User: The target is a gp53-like domain-containing protein from the Enterobacter cloacae complex, possibly just one domain of it: MAGYIFPFLAAKKMLLQWGLLTGASNYSFKFPIAFPVGGLCLVAMAHTTDSADVSMVTMTNGFIRDKTSAFALCARTVNGVQQPFERSVYWVAVGY

The starting binder is an antibody Fv: VH: QVQLVQSGAEVKKPGASVKVSCKASGYTSPRPFIHWVRQAPGQGLEWIGEFLLGYKVPNYNEKFKSKATMTVDTSTNTAYMELSSLRSEDTAVYYCASPSLDYNTSAFAYWGQGTLVTVSS VL: DIQMTQSPSSLSASVGDRVTITCSASSSIDLLYWYQQKPGKAPKLLIYDTSKLHSGVPSRFSGSGSGTDYTFTISSLQPEDIATYYCQQADGIPYTFGQGTKVEIK

Here is the predicted structure of the unmutated complex.
């Protein structure tokens, strides 16, 4: 079952952080501020304004490594072959 | 429970290459980074690099960038590290290691048993 | 690269003694990890995120510190604690370890 952890949200101060990663297809990065306890969720989205190629599927992914750092990537599938895709990546992280 | 099982000991001559395997089991999802760490006889630990299993993304310690090549076979959930142009100073125990999926941490909660690579003429 | 320097390189103490190992980073870091390694075995995680005990680790082990200076303590040394202890930083790539501290019983 997928679900959210809400009991901690009611009792704790939450920290929301965000940014834009540029110049690569893979990013290992530090948060602007270390989460005091830990990160809960990271969302990442590729910044793209043009893609007319219907044979290409673009994806982004990311995850929190520890309370100080995360990883994000952008990839594409072209004719069934997955490859790195250089795109800027917006990200948002929440934790406490 | 997560287990990392490595291939057996190897003896090689200078100039040869060796490929060490690390089979991961017990992961449910998501697939973690697999890290490689070496320990020369009587010496400390040295991080070689990491490989994100699900996306085939390597990240090398610059010191080992021309020495090590990390790959993965996703059908068998096995990470590989190939060491090329072996020299006597490459003699070491090579470990694979992985963070716990249960915490938000980069700490290595799981370790393979180690693979001794001996390079001698 | 962030260099990690442990002190002392070895020590010998009696059962029940308090043992302290220090780890200094060449630049400020946020997180430090401690590992125990017994002869012929892989390292074992003891402490993550500077001060948190890994599952199953006895409470006599503790860690503290911030910035560049970190401390690992065994409050009451036991015979099974004979091992080499390593600190590790994961603030930046490459991840680096201290050179190790060998702990023995007198």
């Amino acid at each position: 079952m997928a679900g959210y952890i809400f009991p901690f949200l009611a009792a704790k101060k939450m920290l929301l952080q965000w940014g834009l990663l540029t110049g690569a297809s893979n990013y290992s990065f530090k948060f602007p501020i270390a989460f005091p306890v830990g990160g809960l969720c990271l969302v990442a989205m590729a910044h793209t304004t043009d893609s007319a190629d219907v044979s290409m599927v673009t994806m982004t992914n990311g995850f929190i490594r520890d309370k100080t750092s995360a990883f994000a990537l952008c990839a594409r599938t072209v004719n069934g072959v997955q490859q790195p895709f250089e795109r800027s990546v917006y990200w948002v992280a929440v934790g406490y | 429970q997560v287990q990392l099982v490595q291939s057996g000991a190897e003896v090689k001559k200078p100039g040869a290459s060796v490929k060490v395997s690390c089979k991961a089991s017990g992961y449910t999802s998501p697939r973690p980074f697999i890290h490689w760490v070496r320990q020369a006889p009587g010496q400390g630990l040295e991080w070689i690099g990491e490989f994100l299993l699900g996306y085939k993304v390597p990240n090398y310690n610059e010191k080992f960038k021309s020495k090590a090549t990390m790959t993965v076979d996703t059908s068998t959930n096995t990470a590989y590290m190939e060491l090329s142009s072996l020299r006597s100073e490459d003699t070491a125990v090579y470990y694979c290691a992985s963070p716990s999926l249960d915490y938000n941490t980069s700490a290595f909660a799981y370790w393979g048993q180690g693979t001794l690579v001996t390079v001698s003429s | 690269d962030i260099q990690m320097t442990q002190s002392p390189s070895s020590l010998s103490a009696s059962v029940g003694d308090r043992v302290t190992i220090t780890c200094s980073a060449s630049s400020s870091i946020d997180l430090l990890y401690w590992y125990q390694q017994k002869p012929g075995k892989a390292p074992k995680l003891l402490i993550y995120d500077t001060s948190k005990l890994h599952s199953g680790v006895p409470s006599r082990f503790s860690g503290s510190g911030s910035g560049t200076d970190y401390t690992f303590t065994i409050s009451s040394l036991q015979p099974e604690d004979i091992a080499t202890y390593y600190c590790q930083q994961a603030d930046g790539i490459p991840y680096t370890f201290g050179q190790g501290t060998k702990v023995e019983i007198k």

Where does it sit?

Expert: All structures and binding effects here are computed, with no experimental measurements behind them. HC and LC mark the binder's heavy and light chains, each numbered sequentially; unprefixed residues are the target's.

The site is mostly strands with adjoining loops. HC F33, HC L52 and HC Y55 cover a hydrophobic patch formed by F63, F71 and L73. Nearby, HC E50 forms a salt bridge with R65, while LC D30 and LC D91 pair with K30.

User: For the first round, which direction does predicted binding move with HC D102E + LC L31Y?

Expert: It stays about flat, so the starting design remains the baseline. HC position 102 makes no lasting contact with either acid. The CDR-L1 tyrosine keeps leucine's contacts with K67 and T68 but loses D66. LC D49 gains a salt bridge with K67 while HC T105 loses a backbone hydrogen bond with R65, and these may offset each other.

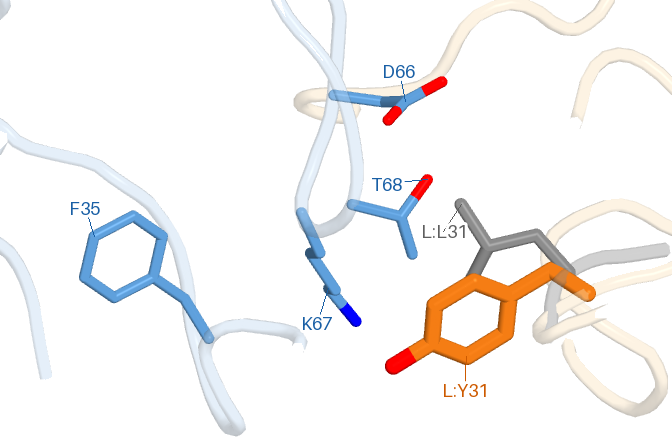
LC L31Y is shown near D66, K67 and T68, with the old side chain gray, the new one orange and target residues blue. Here and below, any dashes link polar atoms that lie close in one sampled model; only those that persist from model to model count as bonds in the text.

User: What consequence does LC A90V + LC I93Y have for predicted binding?

Expert: It becomes stronger, and this is the new baseline. In CDR-L3, isoleucine only grazes S28, whereas tyrosine rests against it and hydrogen-bonds to S28 and R65. The valine just brushes D66. A ring with a polar tip plausibly suits this polar surface, though the substitutions are not tested separately.

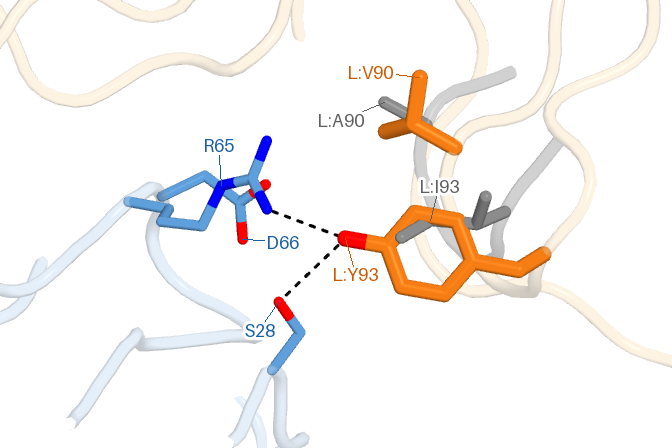
LC A90V + LC I93Y is shown with S28, R65 and D66.

User: Up, down or flat: how does HC N104I + LC V90N + LC D91E affect modelled binding?

Expert: Down, so the baseline stays. In CDR-H3, isoleucine still touches I64 but cannot make asparagine's hydrogen bond to the G39 backbone, a possible cause. LC E91 preserves the K30 salt bridge, and LC N90 grazes D66 as valine does.

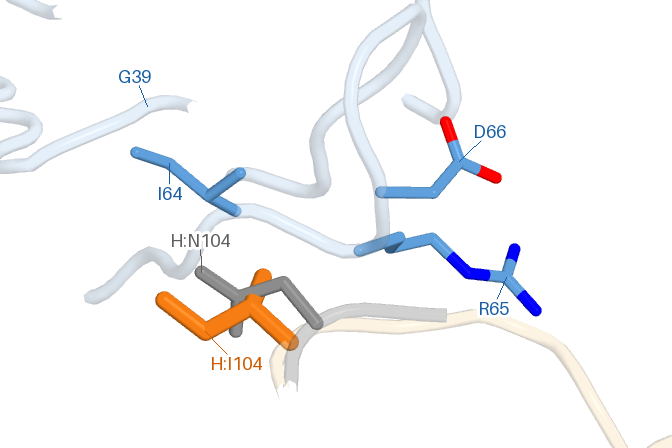
HC N104I is shown beside G39, I64, R65 and D66.

User: What's the predicted binding verdict on HC F33Y + LC D91K?

Expert: Favorable, and both substitutions carry forward. The pose shifts. In CDR-H1, HC Y33 keeps R65 but leaves F63 and F71, which HC Y55 now covers. LC K91 trades the K30 salt bridge for a hydrogen bond to the P32 backbone. HC N59 reaches S28, and HC N104 releases G39. The gain may come from this overall reseating.

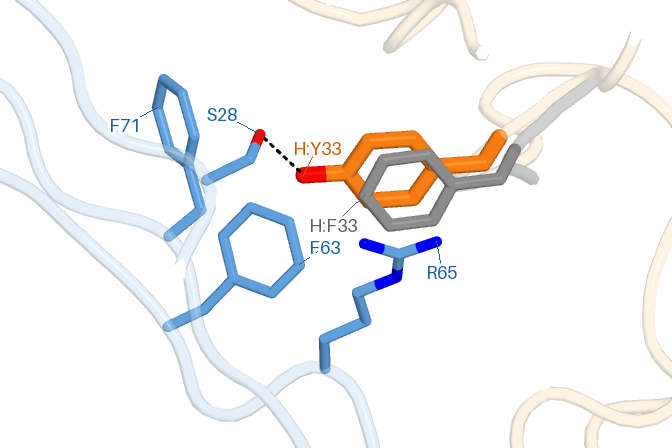
HC F33Y is shown with S28, F63, R65 and F71, the old binder superimposed on the new pose.

User: Does predicted binding rise after LC Y93I + LC Y95F?

Expert: No, it falls sharply, and the baseline holds. LC Y93 lies along S28, F29 and K30 and hydrogen-bonds to R65; isoleucine keeps none of this. Phenylalanine lacks the hydroxyl for LC Y95's hydrogen bond to K30 and leans on R65 instead. HC N104 also loses its bonds to the V37 and K67 backbones, suggesting the disturbance spreads.

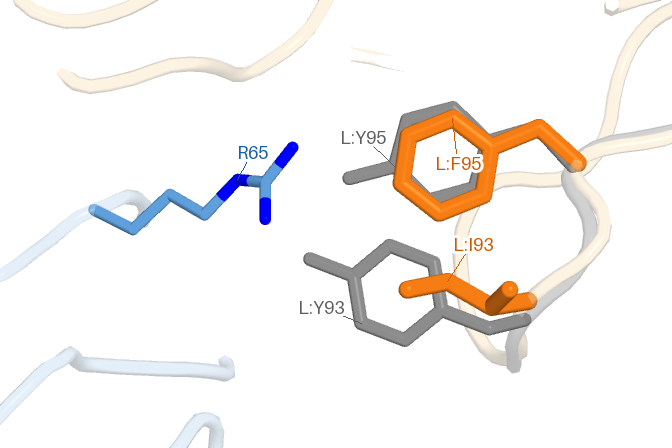
LC Y93I + LC Y95F is shown near R65, the old binder superimposed on the new pose.

User: Is HC N59Q + HC N104K predicted to make a better or a worse binder?

Expert: A much worse one, so neither is kept. HC N104 lies against D66 and hydrogen-bonds to the V37 and K67 backbones, while lysine only skims them. In CDR-H2, glutamine loosens the contact with S28. Both spots may fit a short amide better than a longer side chain.

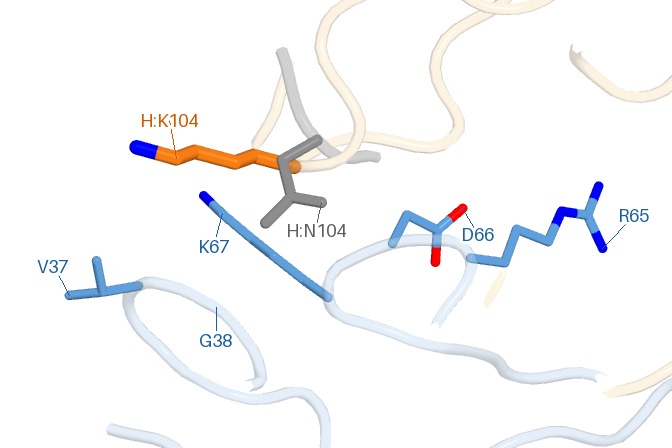
HC N104K is shown with V37, D66 and K67.

User: Which way does computed binding move with HC Y55F + LC Y95F?

Expert: Downward, leaving the baseline in place. HC F55 still covers F63, F71 and L73 but loses the hydrogen bond to N61. LC F95 loses the bond to K30 and hardly reaches it. Only hydroxyls are removed, so at least one appears to matter.

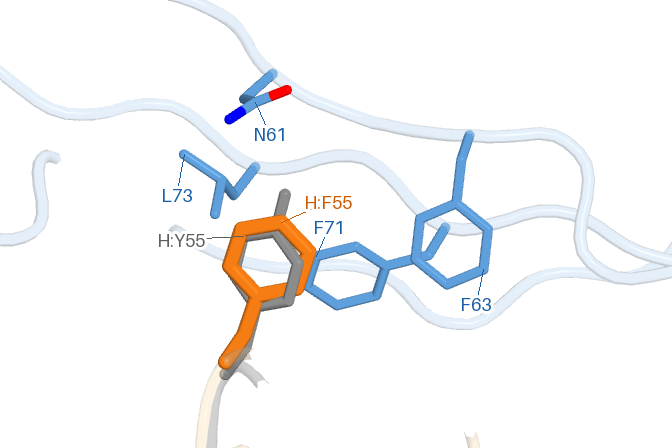
HC Y55F is shown among N61, F63, F71 and L73.

User: What does HC L53P + HC P99D + HC S106T do to predicted binding?

Expert: It strengthens it, giving a new baseline. In CDR-H3, HC D99 adds a salt bridge with R65 where proline has no stable contact, although it sits near the like-charged D66. HC T106 retains serine's hydrogen bonds to K30, D66 and T68. HC position 53 stays off the target. The salt bridge is a plausible contributor, but moving prolines could also reshape the loops.

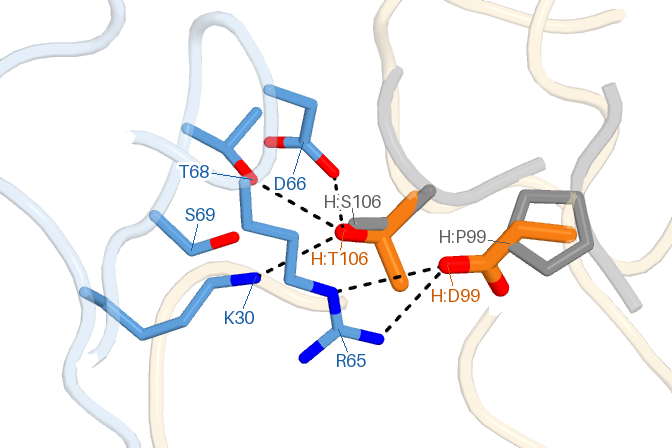
HC P99D + HC S106T is shown with K30, R65, D66 and T68.

User: Is modelled binding up, down or flat with HC Y33D + HC N104H + HC T105Y?

Expert: Far down, with no reliable pose, so the baseline stands. There, HC Y33 hydrogen-bonds to S28 and rests on R65, HC N104 holds the target's backbone, and HC T105 skims D66, K67 and T68. Losing one ring and crowding CDR-H3 with others could both hurt.

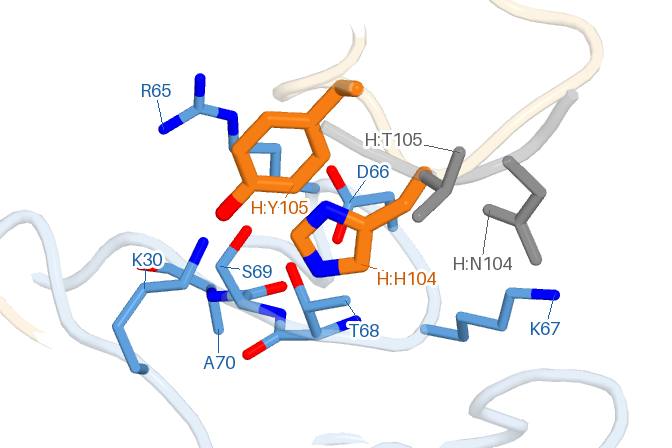
HC N104H + HC T105Y is shown near D66, K67 and T68, overlaid on the baseline pose.

User: What's the computed binding verdict on HC E50H + HC P58L + LC Y93Q?

Expert: Strongly unfavorable, and all are discarded. The variant cannot be placed with confidence. It removes the acid that pairs with R65 and the ring lying along S28, F29 and K30, either of which could be costly. HC P58 has no regular target contact to lose.

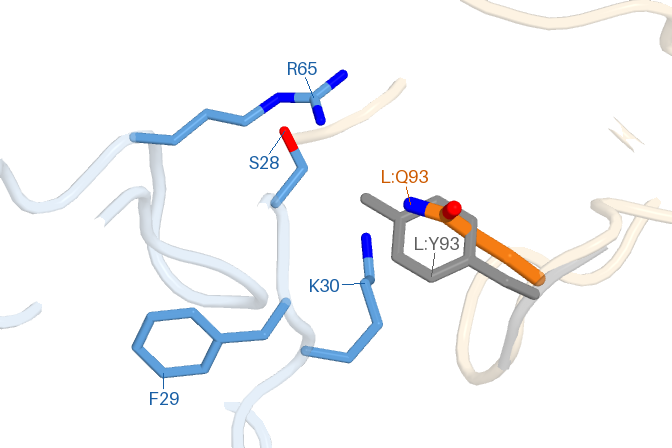
LC Y93Q is shown with S28, F29, K30 and R65, overlaid on the baseline pose.

User: Does predicted binding rise after LC L31Y + LC Y93N?

Expert: No, it falls, and the baseline is retained. LC Y31 adds K67 and T68 to leucine's contact with A34, but LC N93 loses hold of the target, and HC T106 loses its bond to T68. Since LC L31Y appears in the flat first round, the missing LC Y93 ring is the likelier cause.

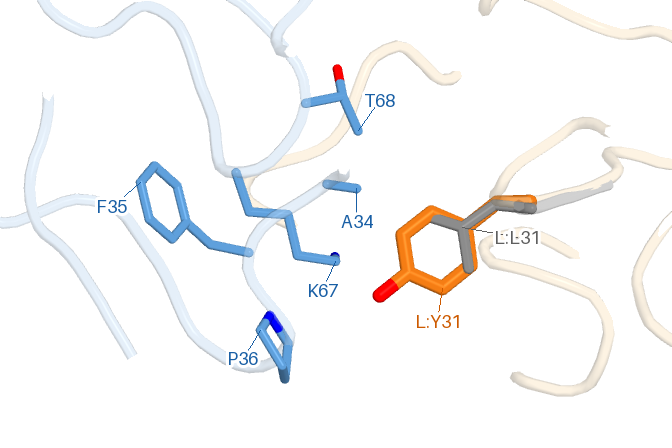
LC L31Y is shown beside A34, K67 and T68.

User: Does HC N59E + LC D30Y + LC Y95G give a better or a worse binder in the predictions?

Expert: A far worse one, with an uncertain placement, so nothing carries forward. In the baseline, HC N59 touches S28, LC D30 hydrogen-bonds to the A34 backbone, and LC Y95 holds K30. Glycine removes that last side chain entirely, but the blame cannot be apportioned.

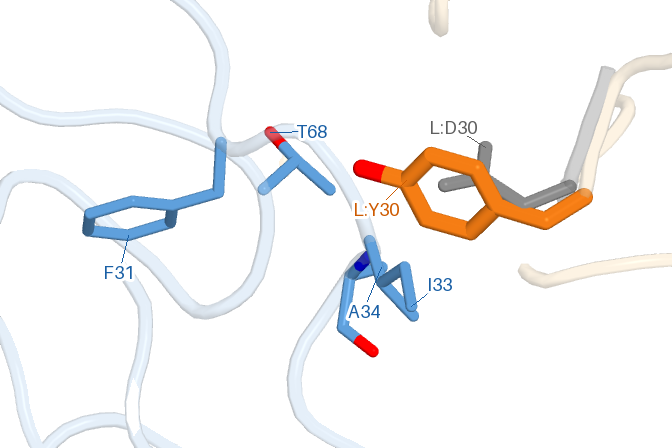
LC D30Y is shown near F31, I33, A34 and T68, overlaid on the baseline pose.

User: Which direction does predicted binding take with HC P58D + LC Y33R?

Expert: Steeply downward, without a trustworthy pose; the baseline stays. HC P58 sits off the target and LC Y33 only brushes T68, so contacts do not explain this. The new charges might disturb the antibody's own structure.

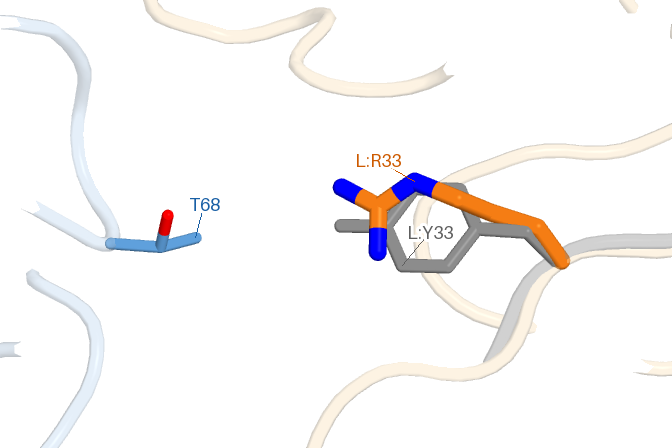
LC Y33R is shown near T68, overlaid on the baseline pose.

User: What consequence does HC T106Y + LC Y95F have for modelled binding?

Expert: It becomes much weaker, and the pair is dropped. HC Y106 lies against K30 and R65 and hydrogen-bonds to R65, but gives up threonine's bonds to K30, D66 and T68. LC F95 loses K30. A bulky ring probably cannot place its hydroxyl where serine or threonine does.

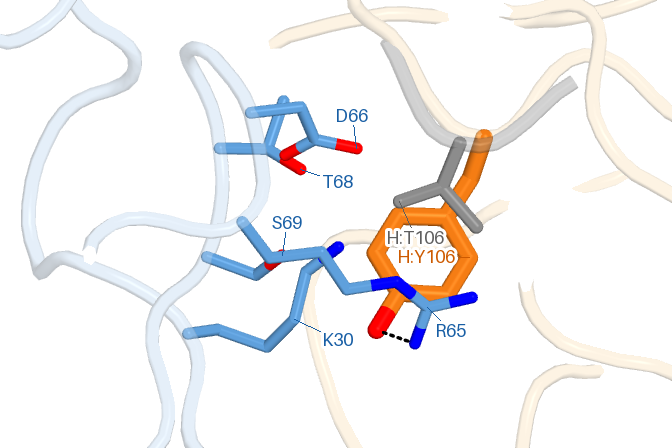
HC T106Y is shown with K30, R65, D66 and T68.

User: Up, down or flat for predicted binding with HC Y55L + LC V90D?

Expert: Down by a lot, with no dependable pose, so the baseline holds. Leucine cannot make tyrosine's bond to N61 and offers less surface to F63, F71 and L73. LC V90 bonds to K30 through its backbone, so aspartate is not needed for that contact and may be awkward to bury.

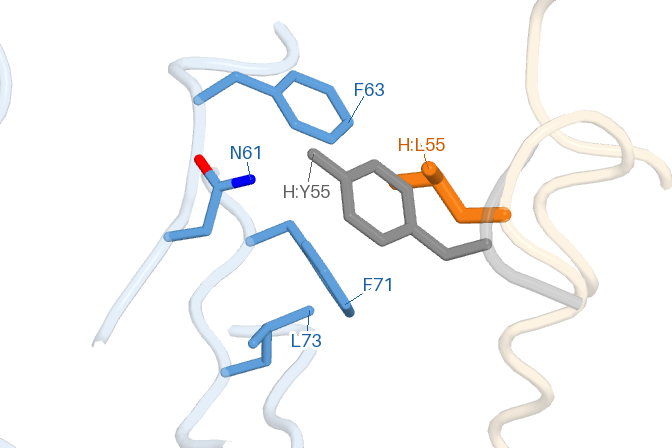
HC Y55L is shown with N61, F63, F71 and L73, overlaid on the baseline pose.

User: What's the predicted binding verdict on HC Y33F + LC Y93L?

Expert: Very unfavorable, and neither is adopted. HC F33 keeps R65 but loses the hydrogen bond to S28, which HC E50 picks up. LC L93 only grazes S28, and HC Y55 loses its bond to N61. Hydrophobic bulk alone seems a poor replacement for these tyrosines.

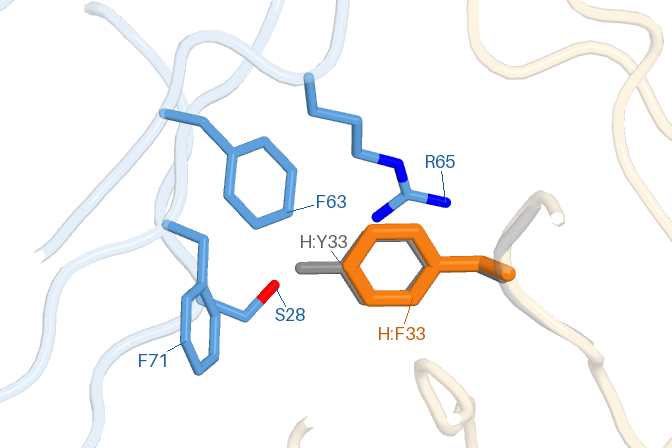
HC Y33F is shown with S28, F63, R65 and F71.

User: Does computed binding rise after HC H35Y + HC L52N + LC D49G?

Expert: No, it drops heavily, with no convincing pose, and the baseline remains. Asparagine replaces the leucine against F63 and F71 with a polar group, glycine removes CDR-L2's salt bridge with K67, and tyrosine enlarges a residue that just reaches R65. Any could contribute.

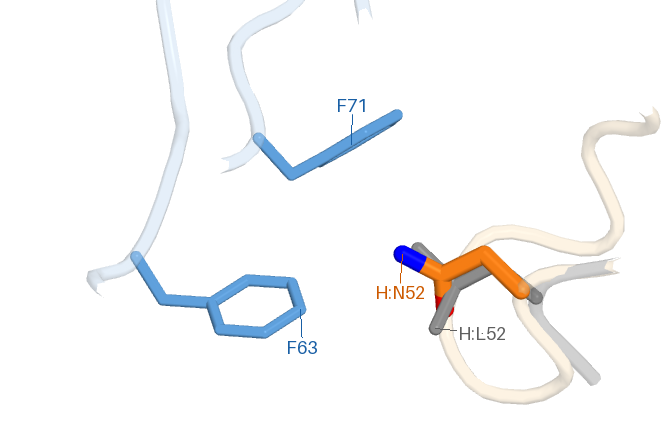
HC L52N is shown beside F63 and F71, overlaid on the baseline pose.

User: Is HC N104D + LC Y93P expected to give a better or a worse binder?

Expert: A worse one, so it is not kept. Aspartate preserves the contacts with D66 and K67 but loses the bond to the V37 backbone, probably because it lacks asparagine's side-chain donor. Proline only skims K30, and LC Y95 loses its hydrogen bond there.

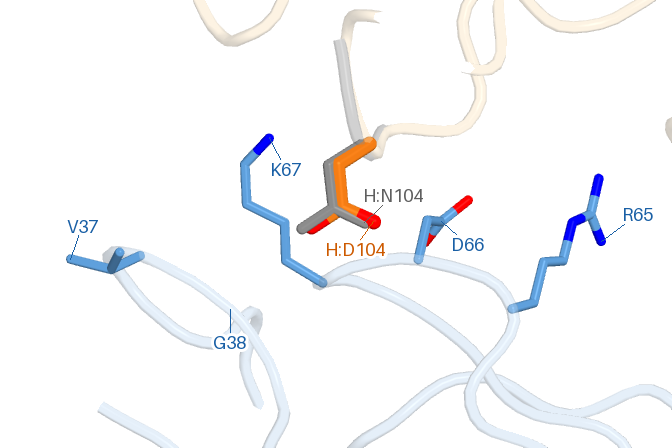
HC N104D is shown with V37, D66 and K67.

User: Which design is best overall?

Expert: The baseline from round eight, carrying HC F33Y + HC L53P + HC P99D + HC S106T + LC A90V + LC D91K + LC I93Y. It is predicted to bind far better than the start, with moderate confidence in its interface: VH: QVQLVQSGAEVKKPGASVKVSCKASGYTSPRPYIHWVRQAPGQGLEWIGEFLPGYKVPNYNEKFKSKATMTVDTSTNTAYMELSSLRSEDTAVYYCASDSLDYNTTAFAYWGQGTLVTVSS VL: DIQMTQSPSSLSASVGDRVTITCSASSSIDLLYWYQQKPGKAPKLLIYDTSKLHSGVPSRFSGSGSGTDYTFTISSLQPEDIATYYCQQVKGYPYTFGQGTKVEIK

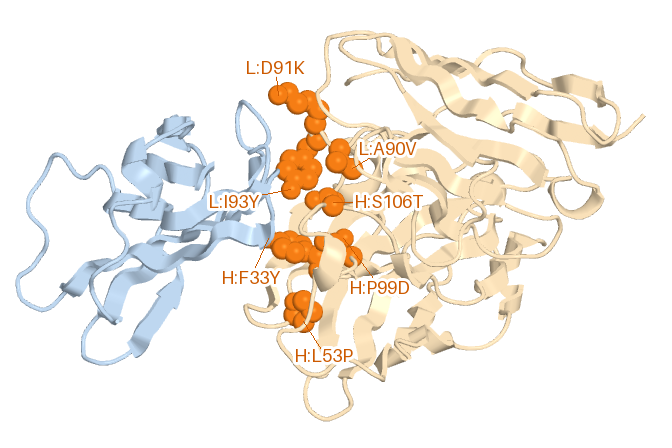
The whole final complex is shown with the target pale blue, the binder pale orange and side chains that differ from the start as orange spheres.

User: What does this target want from a binder?

Expert: Every round combines substitutions, so individual preferences are inferences. The predictions favor hydrophobic cover for F63, F71 and L73, from HC L52 and HC Y55, whose hydroxyl also reaches N61. Along S28, F29 and K30 they favor tyrosines: HC Y33, LC Y93 and LC Y95. Every variant that replaces one of these fares worse.

They also favor acids facing R65, at HC positions 50 and 99, and facing K67, at LC position 49. Around D66, short polar side chains fit best: asparagine at HC position 104 and threonine or serine at HC position 106. An acid at LC position 91 is dispensable, as the favored design has lysine there, reaching the P32 backbone.

The predictions argue against stripping those tyrosines of rings or hydroxyls, crowding HC positions 104 to 106, making HC position 52 polar, or removing the acids that meet R65 and K67.